# Reading substitutions in an antibody Fv against an HTH LytTR-type domain-containing protein

The target is an HTH LytTR-type domain-containing protein from Lactobacillales.

Target sequence: MNTYVTVQQENTQEHFQVSLHFSEDQLRLFRSRGFRRPTIQNLQLTEIKHLYINELMGSPIVSFFYRDRRYTFYQFGPAVIEYLKEHLVA

Starting Fv, with VH and VL each numbered sequentially: VH: EVQLVQSGAEVKKPGESLKISCKGSGYSKTRILIGWVRQMPGKGLEWMGDIIVYSSETYYSEKFKVQVTISADKSISTAYLQWSSLKASDTAMYYCARPDKEIEEALDYWGQGTLVTVSS VL: DIVMTQTPLSLSVTPGQPASISCRSSQSFSNFIIPGGFHWYLQKPGQSPQLLIYEVSKRFEGVPDRFSGSGSGTDFTLKISRVEAEDVGVYYCMQLLQLRQTFGQGTKVEIK

The two are predicted to dock like this:
């Protein structure tokens, strides 16, 4: 399932598209970097801090800290925010 | 109802070790985040660090990361703050706190505090 | 670390009069995707801190409407429209823009 993510650390931030996939204990982010080699990030679900589910400028978002970075996921096509909520709020 | 219950007050001498506790109840089992906050006598609040009880994933304030150890025992839903060698400057009130699910950006549940007195 | 600076550090108020507390951040909250990680806490004498205002301006459950918060960027304000005896204590601002949270130094509010 595809979405748009912002990753912010201290005063820096990156914005990119990812394919996301939940396993039993992980959220996997597949990032295409446009130079053939995708990067894969595995986020342990039990290490997510300060889960924030709300609206930003009237659009639904899911945001949380993972270690020292804030991840913010945006509505991008149908059902992606509900998909995130189903797996993160359980 | 969420509750955080801390261990009792401590009177110690410099050089002694100490481990104080914060036990939570009425919480979600998947992500129990406990933060530690120091208040020195007559001073303000200082965030020390936090832990996710079930994963033991810790994060420290830069100021405190070499001074204390934060740990947890997930079997009893308890977080700990410990010193290997106390100093007189460690005399303070120590609070644990956590976010509520409804206001996950704020610390809305606080323990009663543990007073630690370190004197010769 | 993001430094939060409160003014005044002490405030003596006649009952029924307004009070205003300022908090200034060393970094603009506009630099962050989720800029609402700004909160106010009250520590009454002999008590643990309690959440008062969250996300800049939202009153926590049970907080009277004489308390209001506002601000953006680097400058934030807590106002008490009519100070009552139960409002005495130390008020702290706090940021959670980064995982490494920081508090302001506190503002002690007393009744004159």
């Amino acid at each position: 399932m595809n979405t748009y993510v912002t990753v912010q650390q201290e005063n820096t931030q990156e914005h990119f598209q990812v394919s996301l996939h939940f396993s039993e204990d992980q959220l996997r982010l597949f990032r295409s970097r446009g130079f053939r080699r995708p990067t894969i990030q595995n986020l342990q679900l039990t290490e997510i801090k300060h889960l924030y589910i709300n609206e930003l400028m009237g659009s639904p978002i899911v945001s949380f800290f993972y270690r020292d970075r804030r991840y913010t996921f945006y509505q991008f096509g149908p059902a992606v925010i509900e998909y995130l909520k189903e797996h993160l709020v359980a | 109802e969420v509750q955080l219950v801390q261990s009792g007050a401590e009177v110690k001498k410099p050089g002694e070790s100490l481990k104080i506790s914060c036990k939570g109840s009425g919480y979600s089992k998947t992500r129990i985040l406990i933060g530690w906050v120091r208040q020195m006598p007559g001073k303000g609040l200082e965030w020390m660090g936090d832990i996710i009880v079930y994963s033991s994933e810790t994060y420290y304030s830069e100021k405190f990361k070499v001074q204390v150890t934060i740990s947890a025992d997930k079997s009893i839903s308890t977080a700990y703050l410990q010193w290997s060698s106390l100093k007189a400057s460690d005399t303070a009130m120590y609070y644990c706190a956590r976010p509520d699910k409804e206001i996950e950006e704020a610390l809305d549940y606080w323990g009663q505090g543990t007073l630690v007195t370190v004197s010769s | 670390d993001i430094v939060m600076t409160q003014t005044p550090l002490s405030l003596s108020v006649t009952p029924g009069q307004p009070a205003s507390i300022s908090c200034r951040s060393s970094q603009s909250f506009s630099n962050f995707i989720i800029p609402g990680g700004f909160h106010w806490y009250l520590q009454k004498p002999g008590q643990s801190p309690q959440l008062l205002i969250y996300e800049v301006s939202k009153r926590f459950e049970g907080v009277p409407d004489r308390f209001s918060g506002s601000g953006s960027g680097t400058d934030f304000t807590l106002k008490i429209s009519r100070v009552e005896a139960e409002d005495v204590g130390v008020y702290y601002c706090m940021q959670l823009l980064q995982l490494r949270q920081t508090f302001g130094q506190g503002t002690k509010v007393e009744i004159k």

All structures and changes in binding described here are computed, and none has been checked by experiment.

## 1. Tyrosine in place of VL Phe32

With tyrosine in place of VL Phe32, the predicted verdict is an improved binder. The phenylalanine, in CDR-L1, only grazes target Gln8 and Glu10. Tyrosine rests against both and hydrogen-bonds to target Asn11. Its hydroxyl probably makes the ring a better match for this polar patch. The variant becomes the running best.

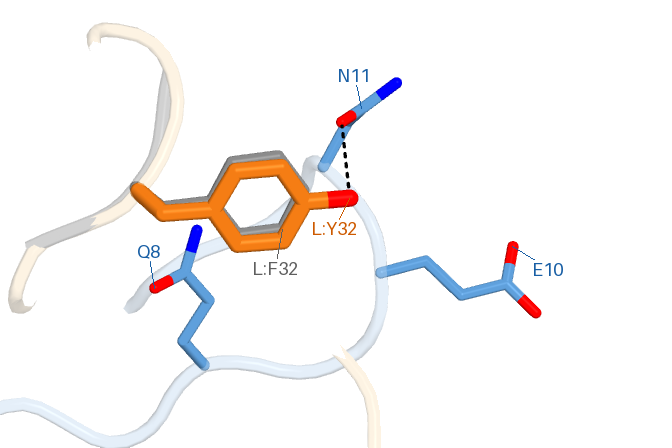
Tyrosine (orange) in place of VL Phe32 (gray), with target Gln8, Glu10 and Asn11 in blue. Here and below, any dashes link polar atoms that lie close in one sampled model; the discussion ignores those that don't recur across predictions.

## 2. Threonine in place of VH Glu105

Compared with the running best, the variant with threonine in place of VH Glu105 is predicted to bind worse. This CDR-H3 glutamate lies against target Tyr52 and forms a salt bridge with target Arg70. The shorter, uncharged threonine does neither and merely brushes target Leu51. Giving up those contacts for so little probably explains the decline, and Glu105 stays.

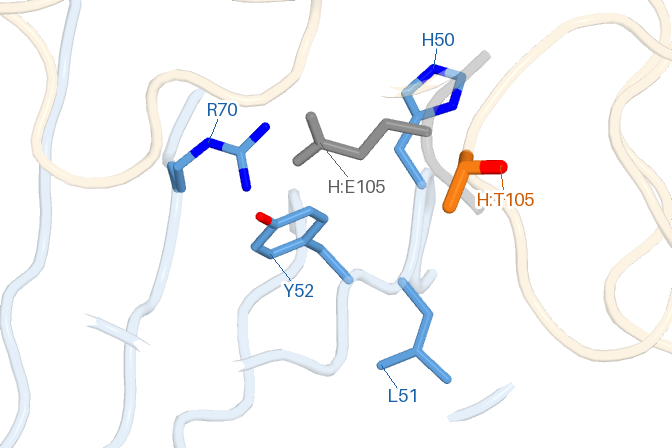
Threonine in place of VH Glu105, with target His50, Leu51, Tyr52 and Arg70.

## 3. Substitutions at VH Lys29, VL Tyr32 and VL Ile33

With phenylalanine in place of VH Lys29, asparagine in place of VL Tyr32 and phenylalanine in place of VL Ile33, modelled binding is diminished. VH position 29, in CDR-H1, has no lasting contact either way. In CDR-L1, Tyr32's contacts vanish, as do Ile33's packing against target Thr6, Gln13 and Thr72 and its backbone hydrogen bond to target Gln8. Both replacements only skim target Leu56. Disruption of this loop is the likely cause, and the set is discarded.

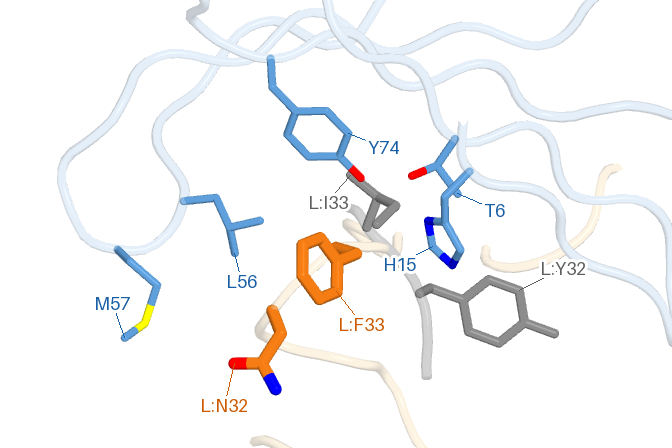
Phenylalanine in place of VL Ile33 and asparagine in place of VL Tyr32, with the old binder laid onto the new pose and target Thr6, Leu56 and Tyr74 drawn.

## 4. Phenylalanine in place of VL Gly37

Phenylalanine in place of VL Gly37 is expected to make the Fv bind more tightly. Glycine has no side chain and makes no stable contact from this CDR-L1 position. The new ring settles against target Tyr52 and Arg70, whose flat aromatic and guanidinium groups are natural partners for it. That packing apparently outweighs the accompanying loss of the salt bridge between VH Glu105 and target Arg70. Phe37 joins Tyr32 in the running best.

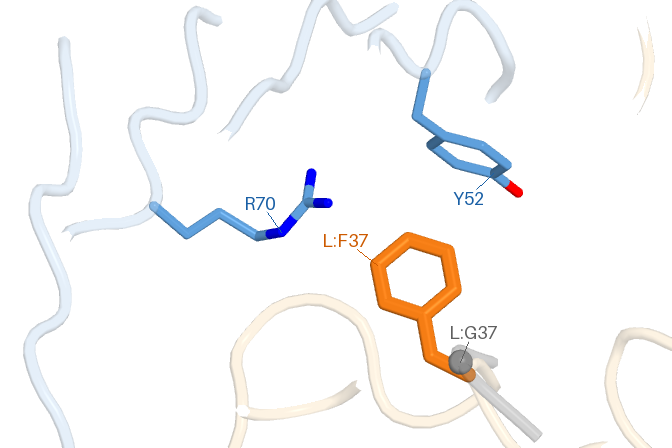
Phenylalanine in place of VL Gly37, with target Tyr52 and Arg70.

## 5. Substitutions at VH Glu105, VL Asn31 and VL Ile34

The variant with threonine in place of VH Glu105, aspartate in place of VL Asn31 and leucine in place of VL Ile34 is predicted to be a weaker binder than the running best. Threonine keeps the contact with target Tyr52 and adds His50. In CDR-L1, however, position 31 loses its backbone hydrogen bonds to target Gln8 and Gln13, and position 34 its packing against target Tyr52 and Ile61. A displaced loop may be responsible. None of these substitutions is kept.

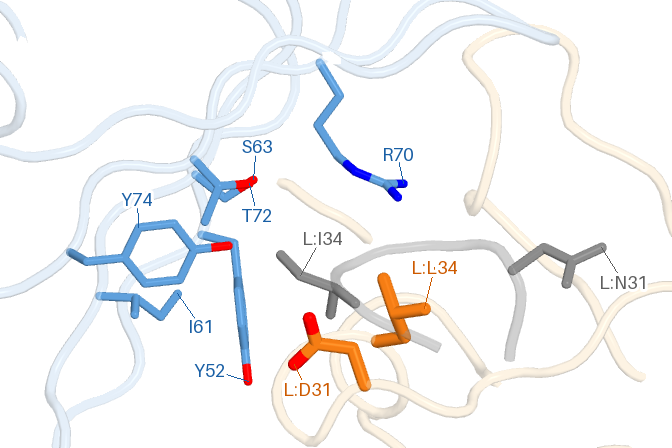
Leucine in place of VL Ile34 and aspartate in place of VL Asn31, with target Tyr52, Ile61 and Arg70.

## 6. Substitutions at VH Arg31, VH Glu105 and VL Tyr32

Introduced together, alanine in place of VH Arg31, tyrosine in place of VH Glu105 and glutamate in place of VL Tyr32 severely compromise the computed affinity. In the running best, Arg31 of CDR-H1 lies along target Thr46 and Ile48 and hydrogen-bonds to the backbone of target Leu88. Glu105 meets target Tyr52, and Tyr32 meets target Gln8. Alanine lacks arginine's reach, but no reliable complex emerges to show which change matters. The variant is dropped.

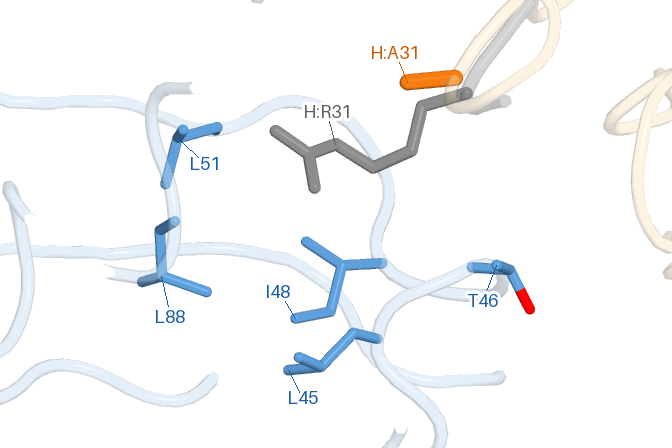
Alanine in place of VH Arg31, laid onto the earlier design's pose, with target Thr46, Ile48 and Leu88.

## 7. Substitutions at VL Ile33, Leu96 and Leu99

For phenylalanine in place of VL Ile33, threonine in place of VL Leu96 and histidine in place of VL Leu99, the prediction is a greatly impaired binder. Ile33 ordinarily sits against target Thr6, Gln13 and Thr72. In CDR-L3, Leu96 covers target His50, and Leu99 covers target Lys49 and Phe65. Bulkier or more polar groups may spoil this aliphatic packing, although the variant cannot be placed with confidence. The running best stands.

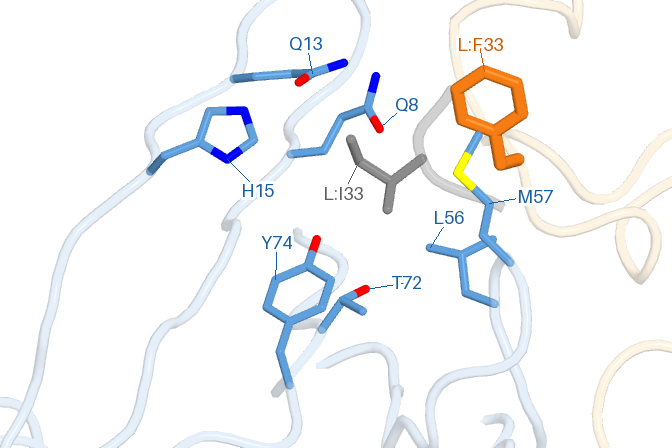
Phenylalanine in place of VL Ile33, laid onto the earlier design's pose, with target Gln8, Gln13 and Thr72.

## 8. Phenylalanine in place of VL Leu96

Set against the running best, phenylalanine in place of VL Leu96 gives roughly equivalent predicted binding. The ring packs against target His50, as leucine does. Elsewhere, CDR-H3 gains contacts while VH Leu33 and VH Glu57 lose some. The position seems to tolerate an aromatic group without profiting from it, so leucine remains.

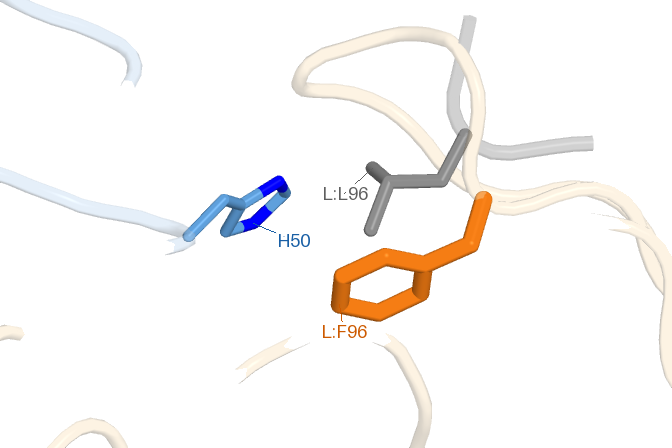
Phenylalanine in place of VL Leu96, with target His50.

## 9. Substitutions at VH Arg31, VH Glu104 and VL Leu97

With valine in place of VH Arg31, phenylalanine in place of VH Glu104 and tryptophan in place of VL Leu97, modelled binding is sharply diminished. Glu104, in CDR-H3, packs against and hydrogen-bonds with target His50 and Leu51, whereas Leu97, in CDR-L3, hardly reaches target Phe65. Arg31 and Glu104 both bond to the target's backbone, which nonpolar side chains cannot do. That loss is a plausible cause, but there is no dependable structure to confirm it. The set is rejected.

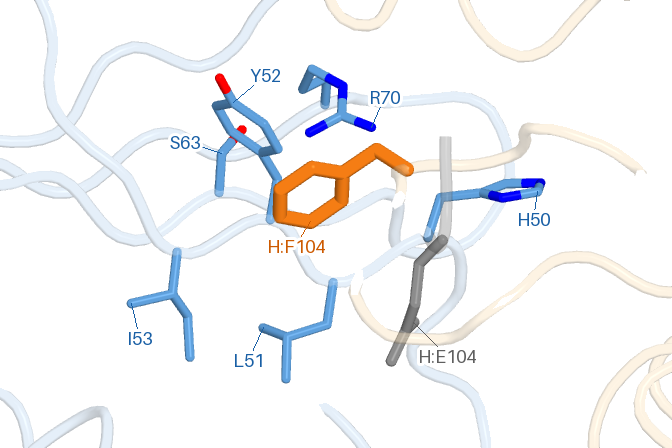
Phenylalanine in place of VH Glu104, laid onto the earlier design's pose, with target His50, Leu51 and Tyr52.

## 10. Substitutions at VH Lys29, Leu33 and Glu57

Phenylalanine in place of VH Lys29, valine in place of VH Leu33 and serine in place of VH Glu57 are expected to leave binding about as strong as before. Position 29 stays out of contact. The shorter valine gives up CDR-H1 packing against target Lys49 and His50. In CDR-H2, serine swaps a like-charge encounter with target Glu47 for a hydrogen bond, but forfeits a salt bridge to target Arg67. Gains and losses may cancel, and nothing is carried forward.

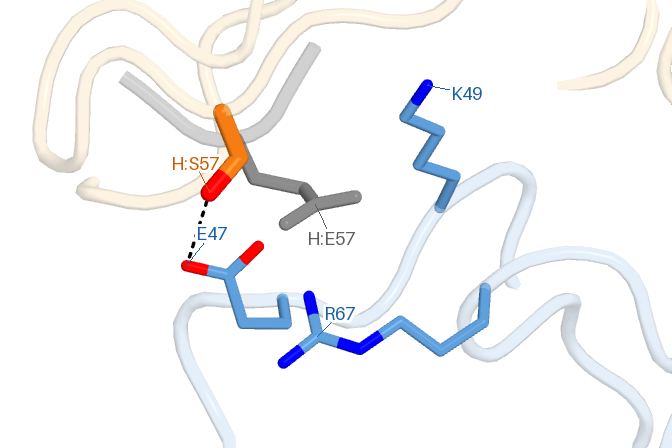
Serine in place of VH Glu57, with target Glu47, Lys49 and Arg67.

## 11. Tryptophan in place of VL Phe37

The variant with tryptophan in place of VL Phe37 is predicted to be a far weaker binder than the running best. Phenylalanine fits against target Tyr52 and Arg70, but tryptophan yields no convincing bound arrangement. Because this substitution comes alone, the drop can be assigned to it. The larger indole is probably too big for the space, and Phe37 is retained.

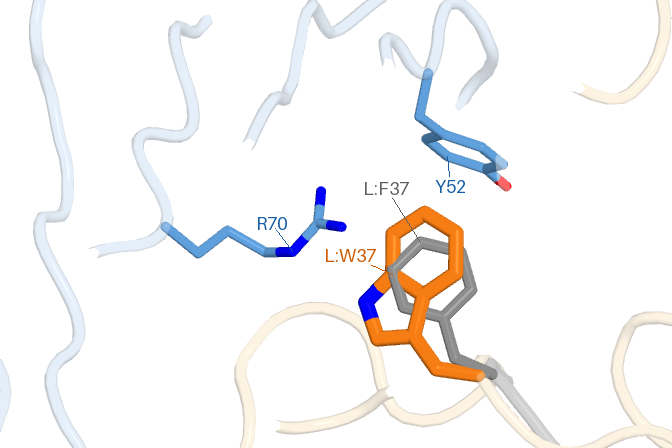
Tryptophan in place of VL Phe37, with target Tyr52 and Arg70.

## 12. Substitutions at VH Asp50, VH Ile52 and VL Tyr32

Introducing tyrosine in place of VH Asp50, threonine in place of VH Ile52 and valine in place of VL Tyr32 gives a much lower computed affinity. In CDR-H2, Asp50 forms a salt bridge with target Lys49, and Ile52 leans on target Glu47 and Lys49. The substitutions remove that countercharge, shrink its hydrophobic neighbour and take away the VL ring beside target Gln8. Any of these could contribute, and the variant's binding geometry is uncertain. It is set aside.

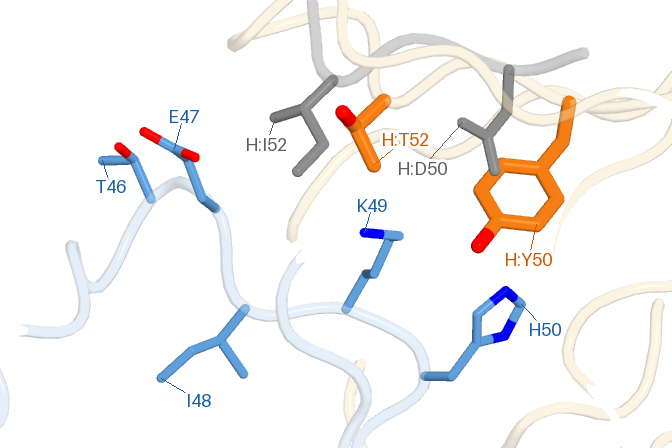
Threonine in place of VH Ile52 and tyrosine in place of VH Asp50, with target Thr46, Glu47 and Lys49.

## 13. Isoleucine in place of VL Leu96

For isoleucine in place of VL Leu96, the predicted verdict is a severely impaired binder. Both isomers contact target His50. Elsewhere, VH Leu33 parts from target His50, VH Glu57 loses its salt bridge to target Arg67, and VH Tyr59 leaves target Asp68. Branching closer to the backbone may shift how the Fv sits, but the contacts do not fully explain so large a drop. Leucine stays.

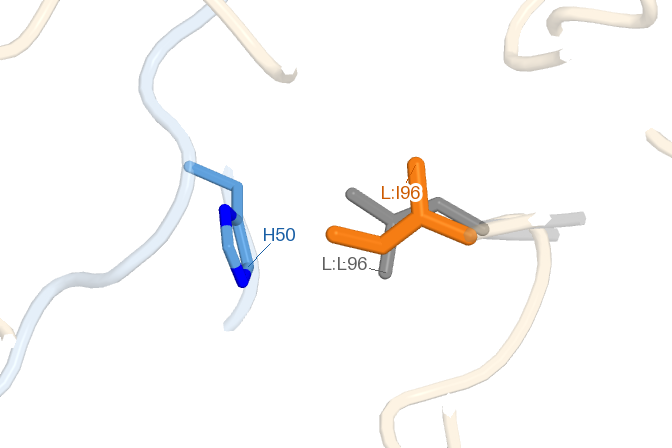
Isoleucine in place of VL Leu96, with target His50.

## 14. Threonine in place of VL Lys58

Compared with the running best, the variant with threonine in place of VL Lys58 is computed to bind about equally well. This CDR-L2 lysine only brushes target Asn54, and threonine makes no persistent contact. There seems to be little to lose at such a peripheral position. The running best is unchanged.

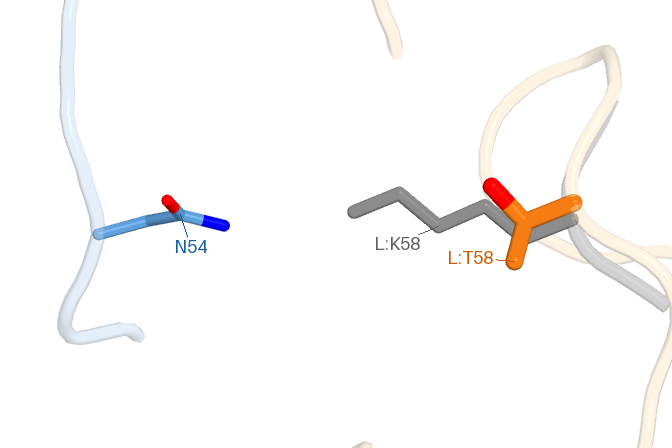
Threonine in place of VL Lys58, with target Asn54.

## 15. Substitutions at VH Glu57, VH Glu105 and VL Asn31

With alanine in place of VH Glu57, valine in place of VH Glu105 and serine in place of VL Asn31, predicted binding is enhanced. Alanine still touches target Glu47 without bringing a like charge, although the salt bridge to target Arg67 goes. Valine offers target Tyr52 a nonpolar surface, replacing a glutamate that has already lost its salt bridge. Serine preserves the backbone hydrogen bonds to target Gln8 and Gln13. Shedding poorly placed charges may help, but no substitution can be credited alone. All three enter the running best.

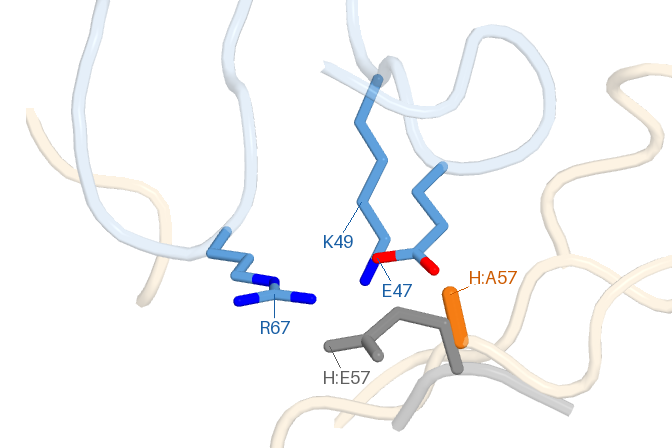
Alanine in place of VH Glu57, with target Glu47, Lys49 and Arg67.

## 16. Substitutions at VH Ile52, VL Tyr32 and VL Phe37

Tryptophan in place of VH Ile52, asparagine in place of VL Tyr32 and tryptophan in place of VL Phe37 are expected to weaken binding drastically. Beforehand, Ile52 contacts target Glu47 and Lys49, Tyr32 contacts target Gln8, and Phe37 contacts target Tyr52 and Arg70. The new contacts cannot be modelled reliably. Trp37 is very damaging alone in variant 11, so this result says little about the other substitutions. None is adopted.

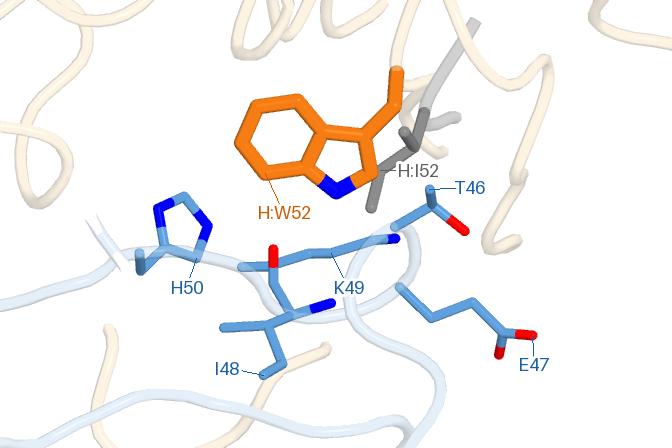
Tryptophan in place of VH Ile52, with target Thr46, Glu47 and Lys49.

## 17. Arginine in place of VH Ser28

Introduced into the running best, arginine in place of VH Ser28 roughly conserves the predicted affinity. Neither residue engages the target steadily from this CDR-H1 position, which probably explains the indifference to size and charge. A hydrogen bond appears between the backbone of VH Ala57 and target Lys49, without evident benefit. Serine is kept.

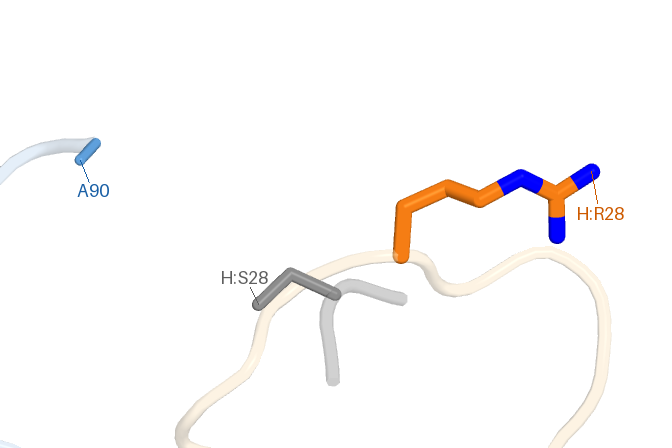
Arginine in place of VH Ser28, with target Ala90.

## What this target wants from a binder

The overall best is variant 15, which is predicted to bind far better than the starting Fv and has a confidently modelled interface. It carries Ala57 and Val105 in VH, and Ser31, Tyr32 and Phe37 in VL.

Final sequence: VH: EVQLVQSGAEVKKPGESLKISCKGSGYSKTRILIGWVRQMPGKGLEWMGDIIVYSSATYYSEKFKVQVTISADKSISTAYLQWSSLKASDTAMYYCARPDKEIEVALDYWGQGTLVTVSS VL: DIVMTQTPLSLSVTPGQPASISCRSSQSFSSYIIPGFFHWYLQKPGQSPQLLIYEVSKRFEGVPDRFSGSGSGTDFTLKISRVEAEDVGVYYCMQLLQLRQTFGQGTKVEIK

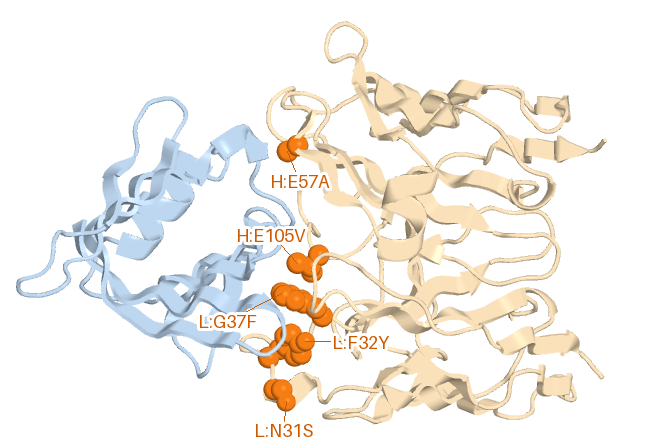
The whole final complex, with the target pale blue, the binder pale orange and side chains that differ from the start as orange spheres.

The clearest predicted preferences lie in CDR-L1, where single substitutions support tyrosine at VL 32, beside target Gln8, and phenylalanine at VL 37, against target Tyr52 and Arg70. The predictions also favor keeping the packing of VL Ile33 and Ile34 and the loop's backbone hydrogen bonds to target Gln8 and Gln13.

Around target Lys49 and His50, the favored design combines a countercharge, VH Asp50, with aliphatic packing from VH Leu33, VH Ile52, VL Leu96 and VL Leu99. The long polar side chains of VH Arg31 and Glu104 reach the target's backbone. A small neutral residue at VH 57 faces target Glu47, and a nonpolar one at VH 105 meets target Tyr52. Most of these preferences rest on combined substitutions and are less certain.

The predictions argue against tryptophan at VL 37, isoleucine at VL 96, and surrendering the contacts of VH 105 without replacing them. They show no gain from the peripheral substitutions at VH 28 and VL 58. Overall, they favor adding well-sized packing groups while preserving the hydrogen bonds that involve either partner's backbone.